# Fitting a nanobody to a TrmB N-terminal domain

An exposed strand edge offers hydrogen bonds only to a backbone that lines up with it. A helix that mixes greasy and charged side chains needs its carbon covered without leaving its charges stranded. This site has both, and a single binder must handle them together.

The target is a transcription regulator TrmB N-terminal domain-containing protein from unclassified Absiella, possibly just one domain of it: MAKCRKSAEKVPESDNGLLKSVGNYIKVELTKQQQIIYKRIVEKGEVTTVEVENLLGVKQRRARAILKEMIDKNIITRIGASKNTRYILKETNH

The starting binder is a 125-residue nanobody: EVQLVESGGGLVQPGGSLRLSCAASGVTSSNNAMGWFRQAPGKGREFVATHSISGNGGRTNYADSVKGRFTISRDNAGNSVYLQMNSLRAEDTAVYYCLFALFWPDDSPYVNSYWGQGTQVTVSS

Computed backbone of the complex, before any changes:
Amino acid sequence: MAKCRKSAEKVPESDNGLLKSVGNYIKVELTKQQQIIYKRIVEKGEVTTVEVENLLGVKQRRARAILKEMIDKNIITRIGASKNTRYILKETNH
Amino acid sequence: EVQLVESGGGLVQPGGSLRLSCAASGVTSSNNAMGWFRQAPGKGREFVATHSISGNGGRTNYADSVKGRFTISRDNAGNSVYLQMNSLRAEDTAVYYCLFALFWPDDSPYVNSYWGQGTQVTVSS
Repeated sequence: MAKCRKSAEKVPESDNGLLKSVGNYIKVELTKQQQIIYKRIVEKGEVTTVEVENLLGVKQRRARAILKEMIDKNIITRIGASKNTRYILKETNH
Repeated sequence: EVQLVESGGGLVQPGGSLRLSCAASGVTSSNNAMGWFRQAPGKGREFVATHSISGNGGRTNYADSVKGRFTISRDNAGNSVYLQMNSLRAEDTAVYYCLFALFWPDDSPYVNSYWGQGTQVTVSS
């Protein structure tokens, strides 16, 4: 009871078997375009901006804006630099 | 309500083999992916392999660094995923994390994913 110390926070509705959101669970609201990107990253491990352009039929500026919003939602992270930039899943807090 | 229980990690010599297991408990939809990611000391998380189910098809993907050595599979019920790791090398040393991701194409604006707690794989002489 007092040993409950996970700050990766629990949903307040339950304190036992129903509460599975602590640190290992992600529930994020995404647009349809973002869901498509998310599924691609889950299935292939990463995505590049060019792949997003092709996947969604959008230009580079729009692809980068969509990806930035997903970063701001803490579900993906950017790695690499310059032309090696790619996007992978952000790990949950442990 | 999905829980993931990982097992199969350990210490093994170079060239050896290990089999990782990840069992999902809870509800499994017909549209999901299970897979493995790994994190070596001092490095970022790296994709290893996935097995996704969409409609009637199953699909696997592997990181280039593990192709030909690692094989991902699922049991018939689709609630467990396995990673057979052969010809292990020192650079395969990492904590391996199981991922379970649900895809709901119809009416949910949310994606749901679950991560395991990790299992240590150490490849050392």

Every structure and outcome here is a computed prediction, untested by experiment. Numbering runs sequentially along each chain, without an antibody scheme. Each variant mutates the binder and is compared with the parent sequence, the best design up to that point.

## Thr50 to Tyr, Val111 to Phe, Asn112 to His

In the binder's CDR2 loop, Thr50 hydrogen-bonds to the backbone of target Glu43. In CDR3, Val111 pairs backbones with target Val28, and Asn112 hydrogen-bonds to target Tyr25.

In the presence of these mutations, predicted binding appears diminished. No reliable pose emerges, so it is only a guess that three new rings crowd the interface. The parent sequence stays.

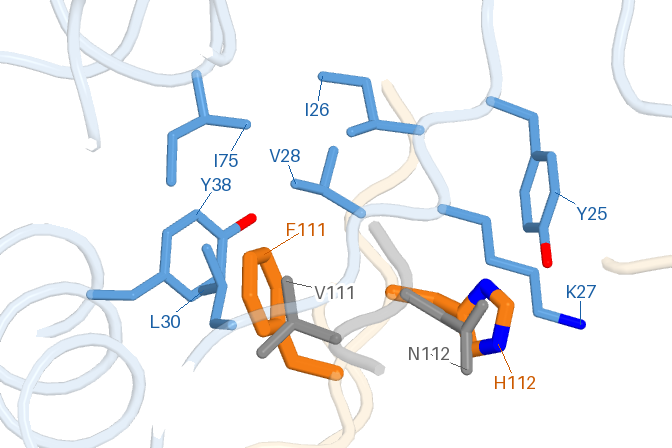
Val111 to Phe and Asn112 to His, laid onto the earlier pose near target Tyr25, Val28 and Tyr38, with old side chains gray, new ones orange and the target blue. Each close-up shows one of several predicted models, with close polar atoms joined by dashes; the text follows the consensus of the predictions, so the two can differ.

## Pro105 to Ser, Ser113 to Leu

Both sit in CDR3. Pro105 has no lasting target contact, while Ser113 pairs backbones with target Ile26 and hydrogen-bonds to target Tyr38.

With these two, the binder is predicted to bind much more readily. Leu113 keeps the backbone pairing and trades the Tyr38 bond for packing against target Ile26 and Leu89. Covering that greasy patch plausibly helps, though Ser105, still without a partner, could affect loop shape. Both mutations carry forward.

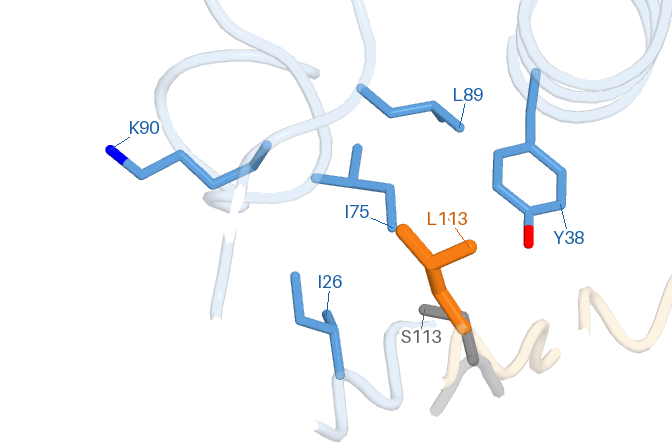
Ser113 to Leu beside target Ile26, Tyr38 and Leu89.

## Thr50 to Asn, Ser52 to Asn

Both CDR2 residues rest against target Glu43 and hydrogen-bond to it, Thr50 through the glutamate's backbone.

Under these mutations, predicted binding is far worse, and both are dropped. The pose is too uncertain to read. Amides can donate hydrogen bonds too, but may not match the reach of these short hydroxyl side chains.

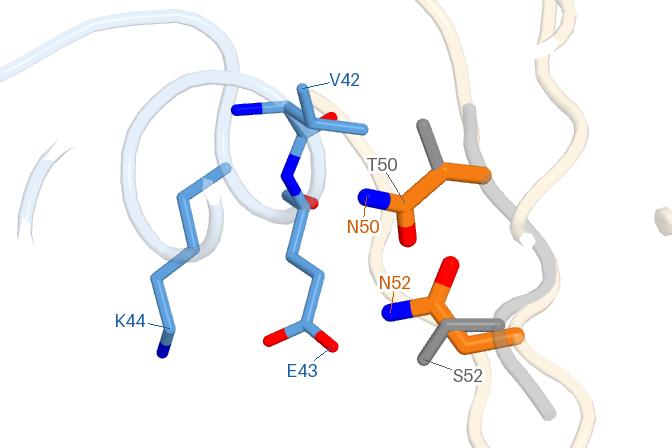
Thr50 to Asn and Ser52 to Asn, laid onto the earlier pose near target Glu43.

## Thr50 to Val, Leu99 to Phe, Leu113 to Gln

Thr50 holds target Glu43, CDR3's Leu99 grazes target Val42 and Leu89, and Leu113 lies against target Ile26 and Leu89.

This trio badly hurts predicted binding and is discarded. The pose shifts, Phe99 meets Leu89, and Gln113 adds hydrogen bonds to target Tyr38 and the Lys90 backbone. However, Val50 has no hydroxyl to offer Glu43, and binder Ser52 loses its bond there too, which may outweigh the gains.

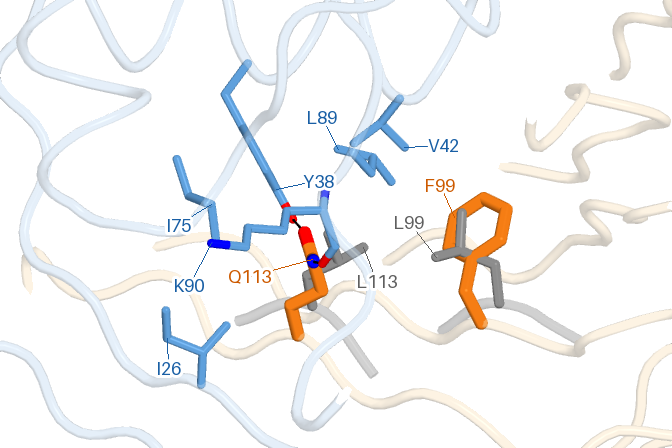
Leu113 to Gln and Leu99 to Phe among target Ile26, Tyr38, Val42 and Leu89.

## Arg59 to Lys, Leu99 to Trp

CDR2's Arg59 forms a salt bridge with target Glu43, and Leu99 only brushes target Val42 and Leu89.

This pair, compared with the parent sequence, is predicted to reduce affinity sharply and is not kept. Trp99 presses on Val42, but Lys59 loses the bridge despite keeping the charge. Binder Thr50 and Ser52 also lose their Glu43 bonds, perhaps because the bulky indole displaces them.

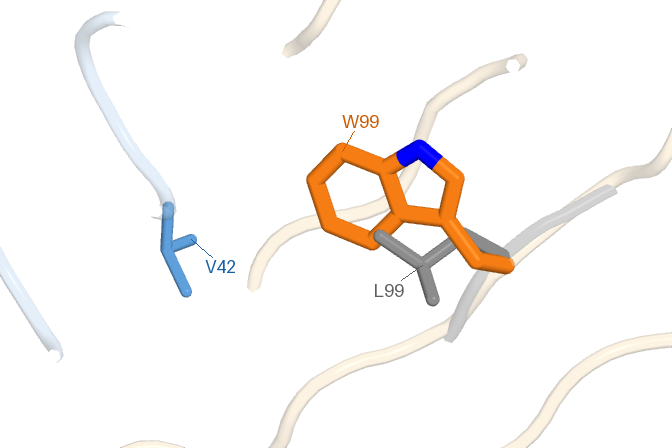
Leu99 to Trp beside target Val42, with the old binder laid onto the new pose.

## Ala33 to Ile, Asn112 to Ala

CDR1's Ala33 scarcely reaches target Val42. Asn112 lies against target Tyr25 and Lys27 and hydrogen-bonds to Tyr25 and Tyr38.

Introduce these and what you get is an improvement in predicted binding. Ile33 spans target Lys39, Val42 and Glu43, while Ala112 keeps only light contacts. Even charged residues have carbon stems to pack against, so better coverage of the helix is a likely explanation, though neither mutation is tested alone. Both join the parent sequence.

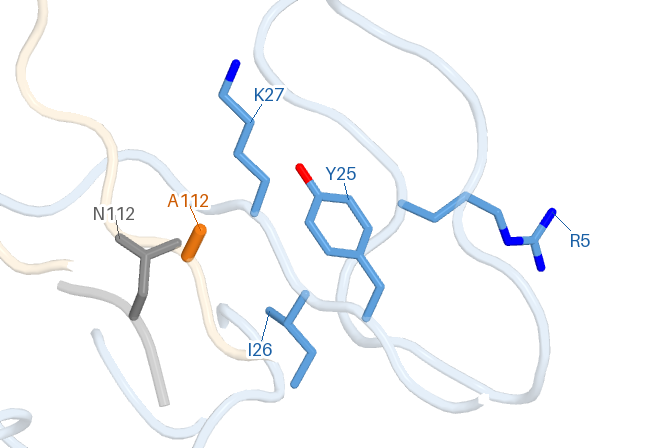
Asn112 to Ala beside target Tyr25, Ile26 and Lys27.

## Ile33 to Asn, Ser52 to Tyr

Ile33 covers target Lys39, Val42 and Glu43, and Ser52 hydrogen-bonds to that glutamate.

In the presence of this pair, modelled binding appears greatly diminished, so the parent sequence stands. Asn33 touches only Val42, and Tyr52 bonds to Lys39 instead. Both positions abandon Glu43, which probably costs more than the new bond returns.

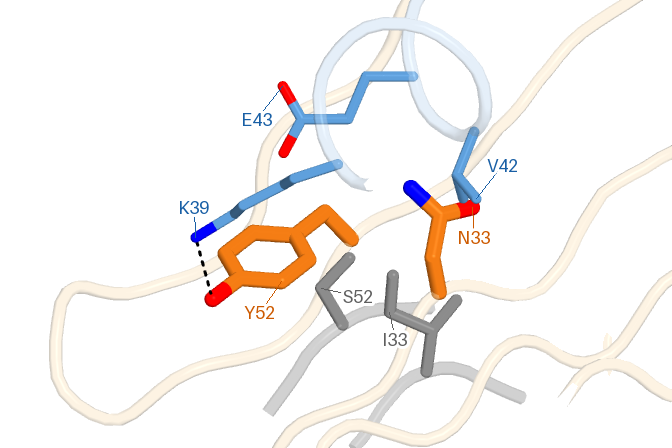
Ile33 to Asn and Ser52 to Tyr beside target Lys39, Val42 and Glu43.

## Ser52 to Asp, Arg59 to Ala, Phe103 to Ile

Ser52 and Arg59 both engage target Glu43, though Arg59 also lies near the positive target Lys39. CDR3's Phe103 rests on target Tyr38 and Lys39.

The binder is now predicted to bind less readily, and the mutations are dropped. In a shifted pose, Ala59 loses contact and Ile103 retains only Tyr38. Asp52 forms a salt bridge with Lys39 but sits near Glu43, where repulsion may offset the benefit.

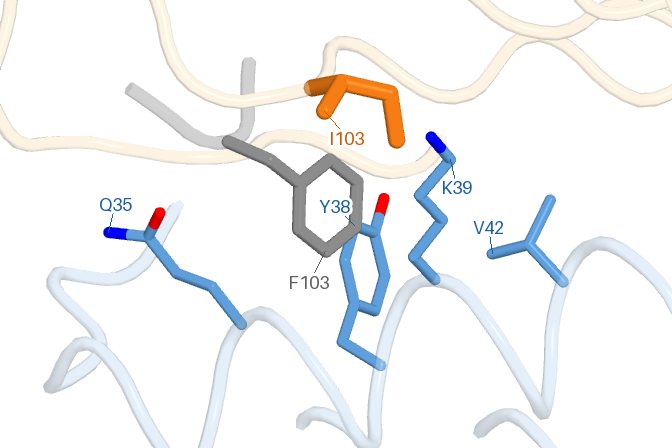
Phe103 to Ile near target Gln35, Tyr38 and Lys39.

## Val111 to Leu, Leu113 to Arg

These residues pair backbones with target Val28 and Ile26, respectively. Val111 also nestles against target Leu30, Gln35 and Tyr38.

Under these mutations, computed binding is much worse, and neither is kept. Both pairings survive, and Arg113 hydrogen-bonds to target Asn93 and the Lys90 backbone. Leu111 loses Gln35, however, and binder Arg59 loses its salt bridge. A charge may be poorly suited to the greasy surroundings of Ile26.

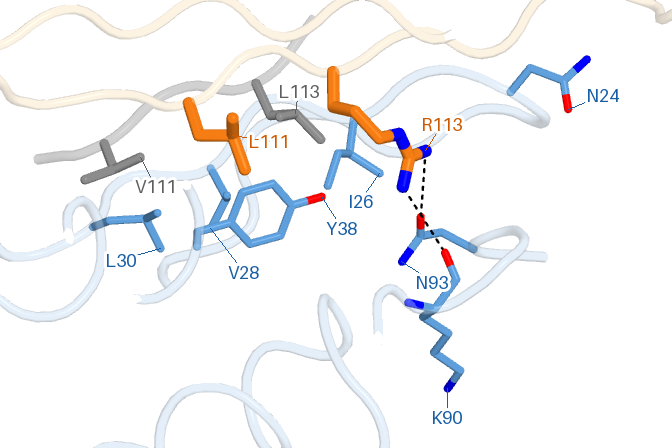
Val111 to Leu and Leu113 to Arg near target Ile26, Val28, Lys90 and Asn93.

## Ser52 to Tyr, Phe103 to Tyr, Tyr114 to Ile

Ser52 bonds to target Glu43, Phe103 leans on target Tyr38 and Lys39, and CDR3's Tyr114 sits against target Tyr25.

Taken together, these mutations severely hurt predicted binding and are set aside. No trustworthy pose is available to explain why. Tyr52 has appeared in a much weaker prediction before, making it a suspect, but never by itself.

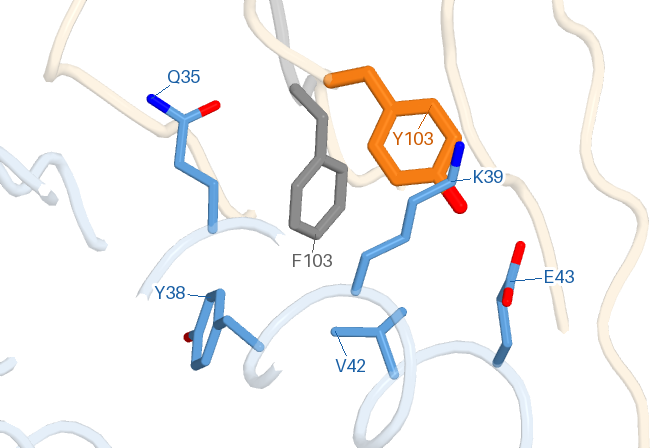
Phe103 to Tyr, laid onto the earlier pose near target Tyr38 and Lys39.

## Ser105 to Pro, Tyr110 to Phe, Leu113 to Tyr

Ser105 has no stable partner, CDR3's Tyr110 lies along target Lys27, Val28 and Glu29, and Leu113 pairs with target Ile26.

This variant, compared with the parent sequence, is predicted to reduce affinity greatly and is rejected. Phe110 keeps the same contacts and Tyr113 gains several, including target Tyr38, Ile75 and Leu89, while binder Ile33 loses target Lys39. The large ring or restored proline might strain the loop, but the contacts do not settle it.

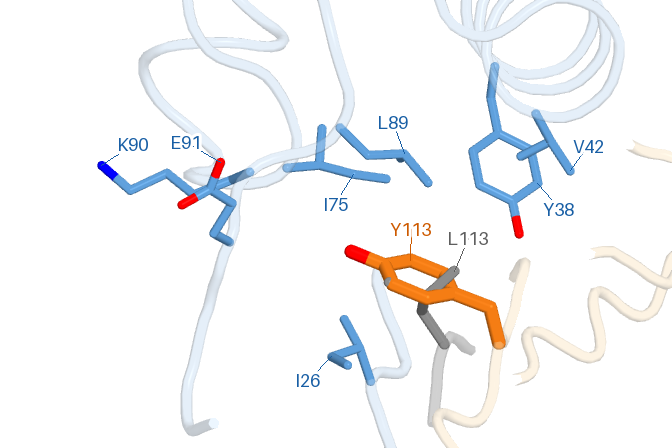
Leu113 to Tyr among target Ile26, Tyr38, Ile75 and Leu89.

## Ile33 to Ala, Leu102 to Ala, Leu113 to Ser

Ile33 covers target Lys39, Val42 and Glu43, CDR3's Leu102 makes no consistent contact, and Leu113 pairs with target Ile26.

Introduce these smaller residues and you get a decline in predicted binding, so the parent sequence remains. Ser113 keeps the pairing, but Ala33 only grazes Val42 and Ala102 only grazes target Tyr38. Reduced hydrophobic coverage is a plausible cause.

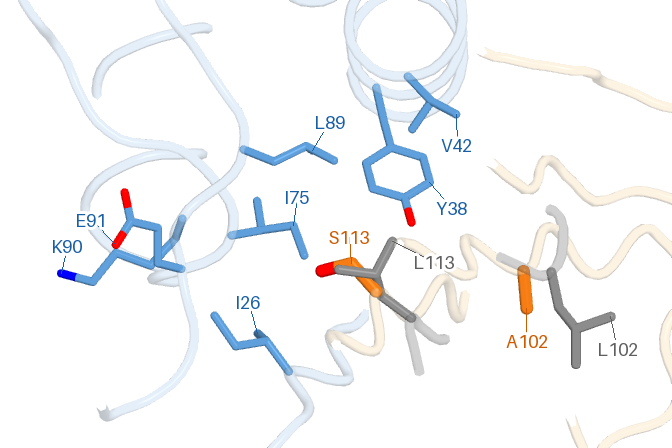
Leu113 to Ser and Leu102 to Ala near target Ile26, Tyr38 and Leu89.

## Ser52 to Lys, Leu113 to Trp

Ser52 hydrogen-bonds to target Glu43, and Leu113 to the backbone of target Ile26.

In the presence of these mutations, predicted binding appears sharply diminished, and both are discarded. Lys52 gains a salt bridge with Glu43, and Trp113 reaches target Tyr38, Ile75 and Leu89. Yet the pose shifts and the Ile26 pairing disappears, suggesting that the indole is too large to fit while the strands stay joined.

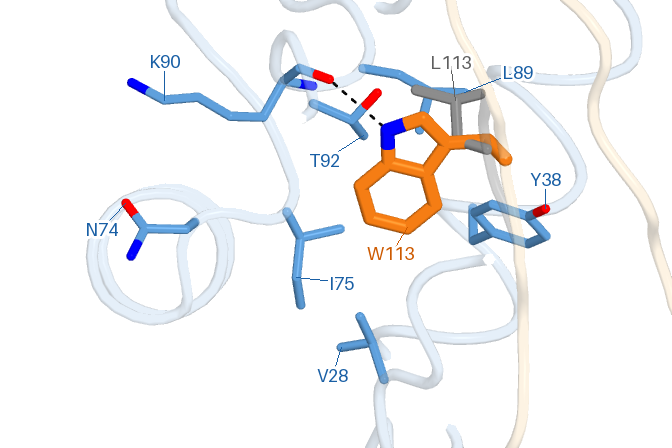
Leu113 to Trp near target Tyr38, Ile75 and Leu89, with the old binder laid onto the new pose.

## Asp106 to Gly, Asp107 to Pro

Neither of these CDR3 aspartates has a lasting contact with the target.

The binder is expected to bind about as before, so the parent sequence is retained. The replacements find no partners either. Nearby binder residues gain target Gln35 and lose target Glu29, possibly an even trade.

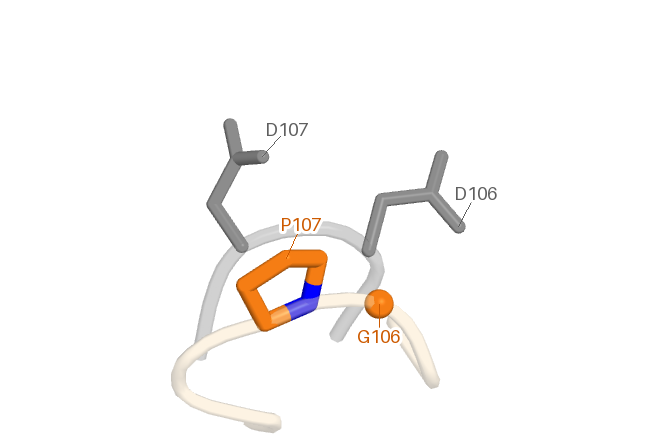
Asp106 to Gly and Asp107 to Pro, with no target residue close enough to draw.

## Ser52 to His, Val111 to Ala, Tyr114 to Leu

Ser52 bonds to target Glu43, Val111 fits against target Leu30, Gln35 and Tyr38, and Tyr114 touches target Tyr25.

Under these mutations, predicted binding is far worse, and none carries forward. The pose moves, and Leu114 contacts target Asn24 and Tyr25. His52 loses the hydrogen bond and Ala111 loses Gln35, which together probably loosen the hold on the helix.

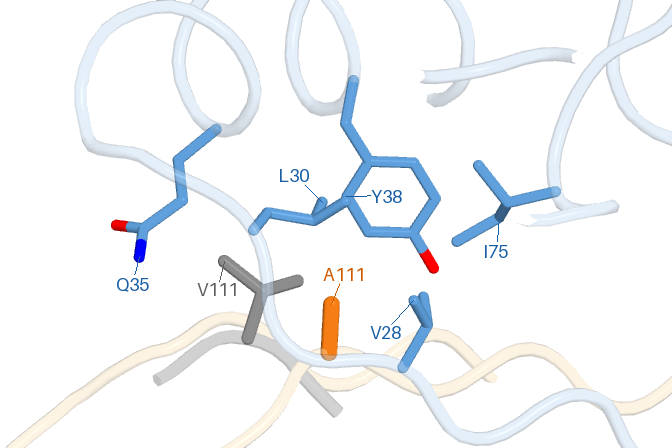
Val111 to Ala near target Leu30, Gln35 and Tyr38.

## Ser30 to Gly, Trp104 to Glu, Asp106 to Gly

Ser30 in CDR1, and Trp104 and Asp106 in CDR3, all lack persistent target contacts.

This combination helps predicted binding, and all three mutations are kept. The glycines have no steady partners, but Glu104 and binder Tyr110 gain backbone hydrogen bonds to target Gln35. The loop may settle more comfortably, although the contacts explain little, since the Gly106 and Pro107 variant gains a similar bond at 104 without improving.

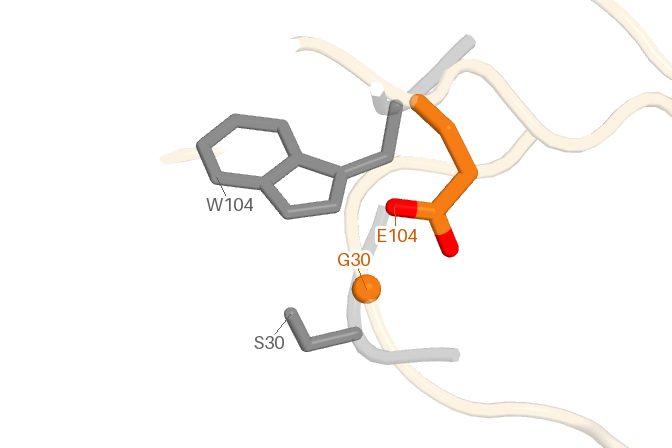
Trp104 to Glu and Ser30 to Gly, with no target residue close enough to draw.

## The resulting design

That variant is the best overall, with a confidently modelled interface and far better predicted binding than the start. It carries Ser30 to Gly, Ala33 to Ile, Trp104 to Glu, Pro105 to Ser, Asp106 to Gly, Asn112 to Ala and Ser113 to Leu.

Its sequence is: EVQLVESGGGLVQPGGSLRLSCAASGVTSGNNIMGWFRQAPGKGREFVATHSISGNGGRTNYADSVKGRFTISRDNAGNSVYLQMNSLRAEDTAVYYCLFALFESGDSPYVALYWGQGTQVTVSS

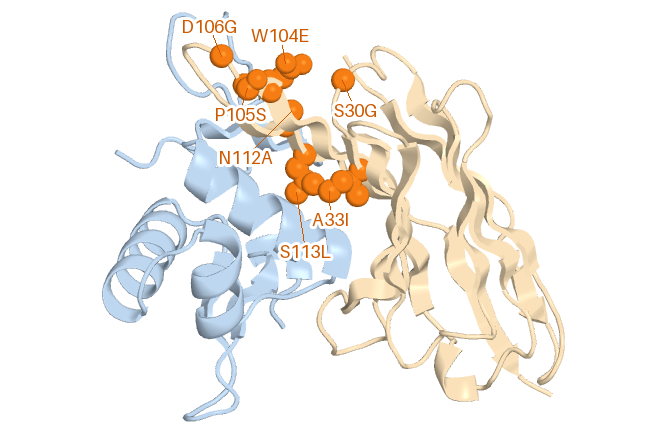
The final complex, with the target pale blue, the binder pale orange and side chains that differ from the start as orange spheres.

## What this target wants from a binder

The predictions favor an intact backbone pairing, with binder Pro109, Val111, Leu113 and Trp115 bonded to target Leu30, Val28, Ile26 and Asn24, respectively. Moderately sized hydrophobic side chains suit this stretch: valine at 111 and leucine at 113, flanked by aromatic Tyr110 and Tyr114.

On the helix, they favor binder Ile33, Leu99 and Phe103 covering the target surface around Tyr38, Lys39 and Val42, with small hydroxyl residues at 50 and 52 bonding to target Glu43. Every variant that replaces Thr50 or Ser52 fares worse in the predictions, though always alongside other mutations. Binder positions 104 to 107 appear more tolerant.

The predictions argue against large rings at binder positions 99 and 113, polar or charged residues at 113, and a negative charge beside target Glu43. Above all, they disfavor new contacts gained at the expense of the strand pairing or the hold on that glutamate.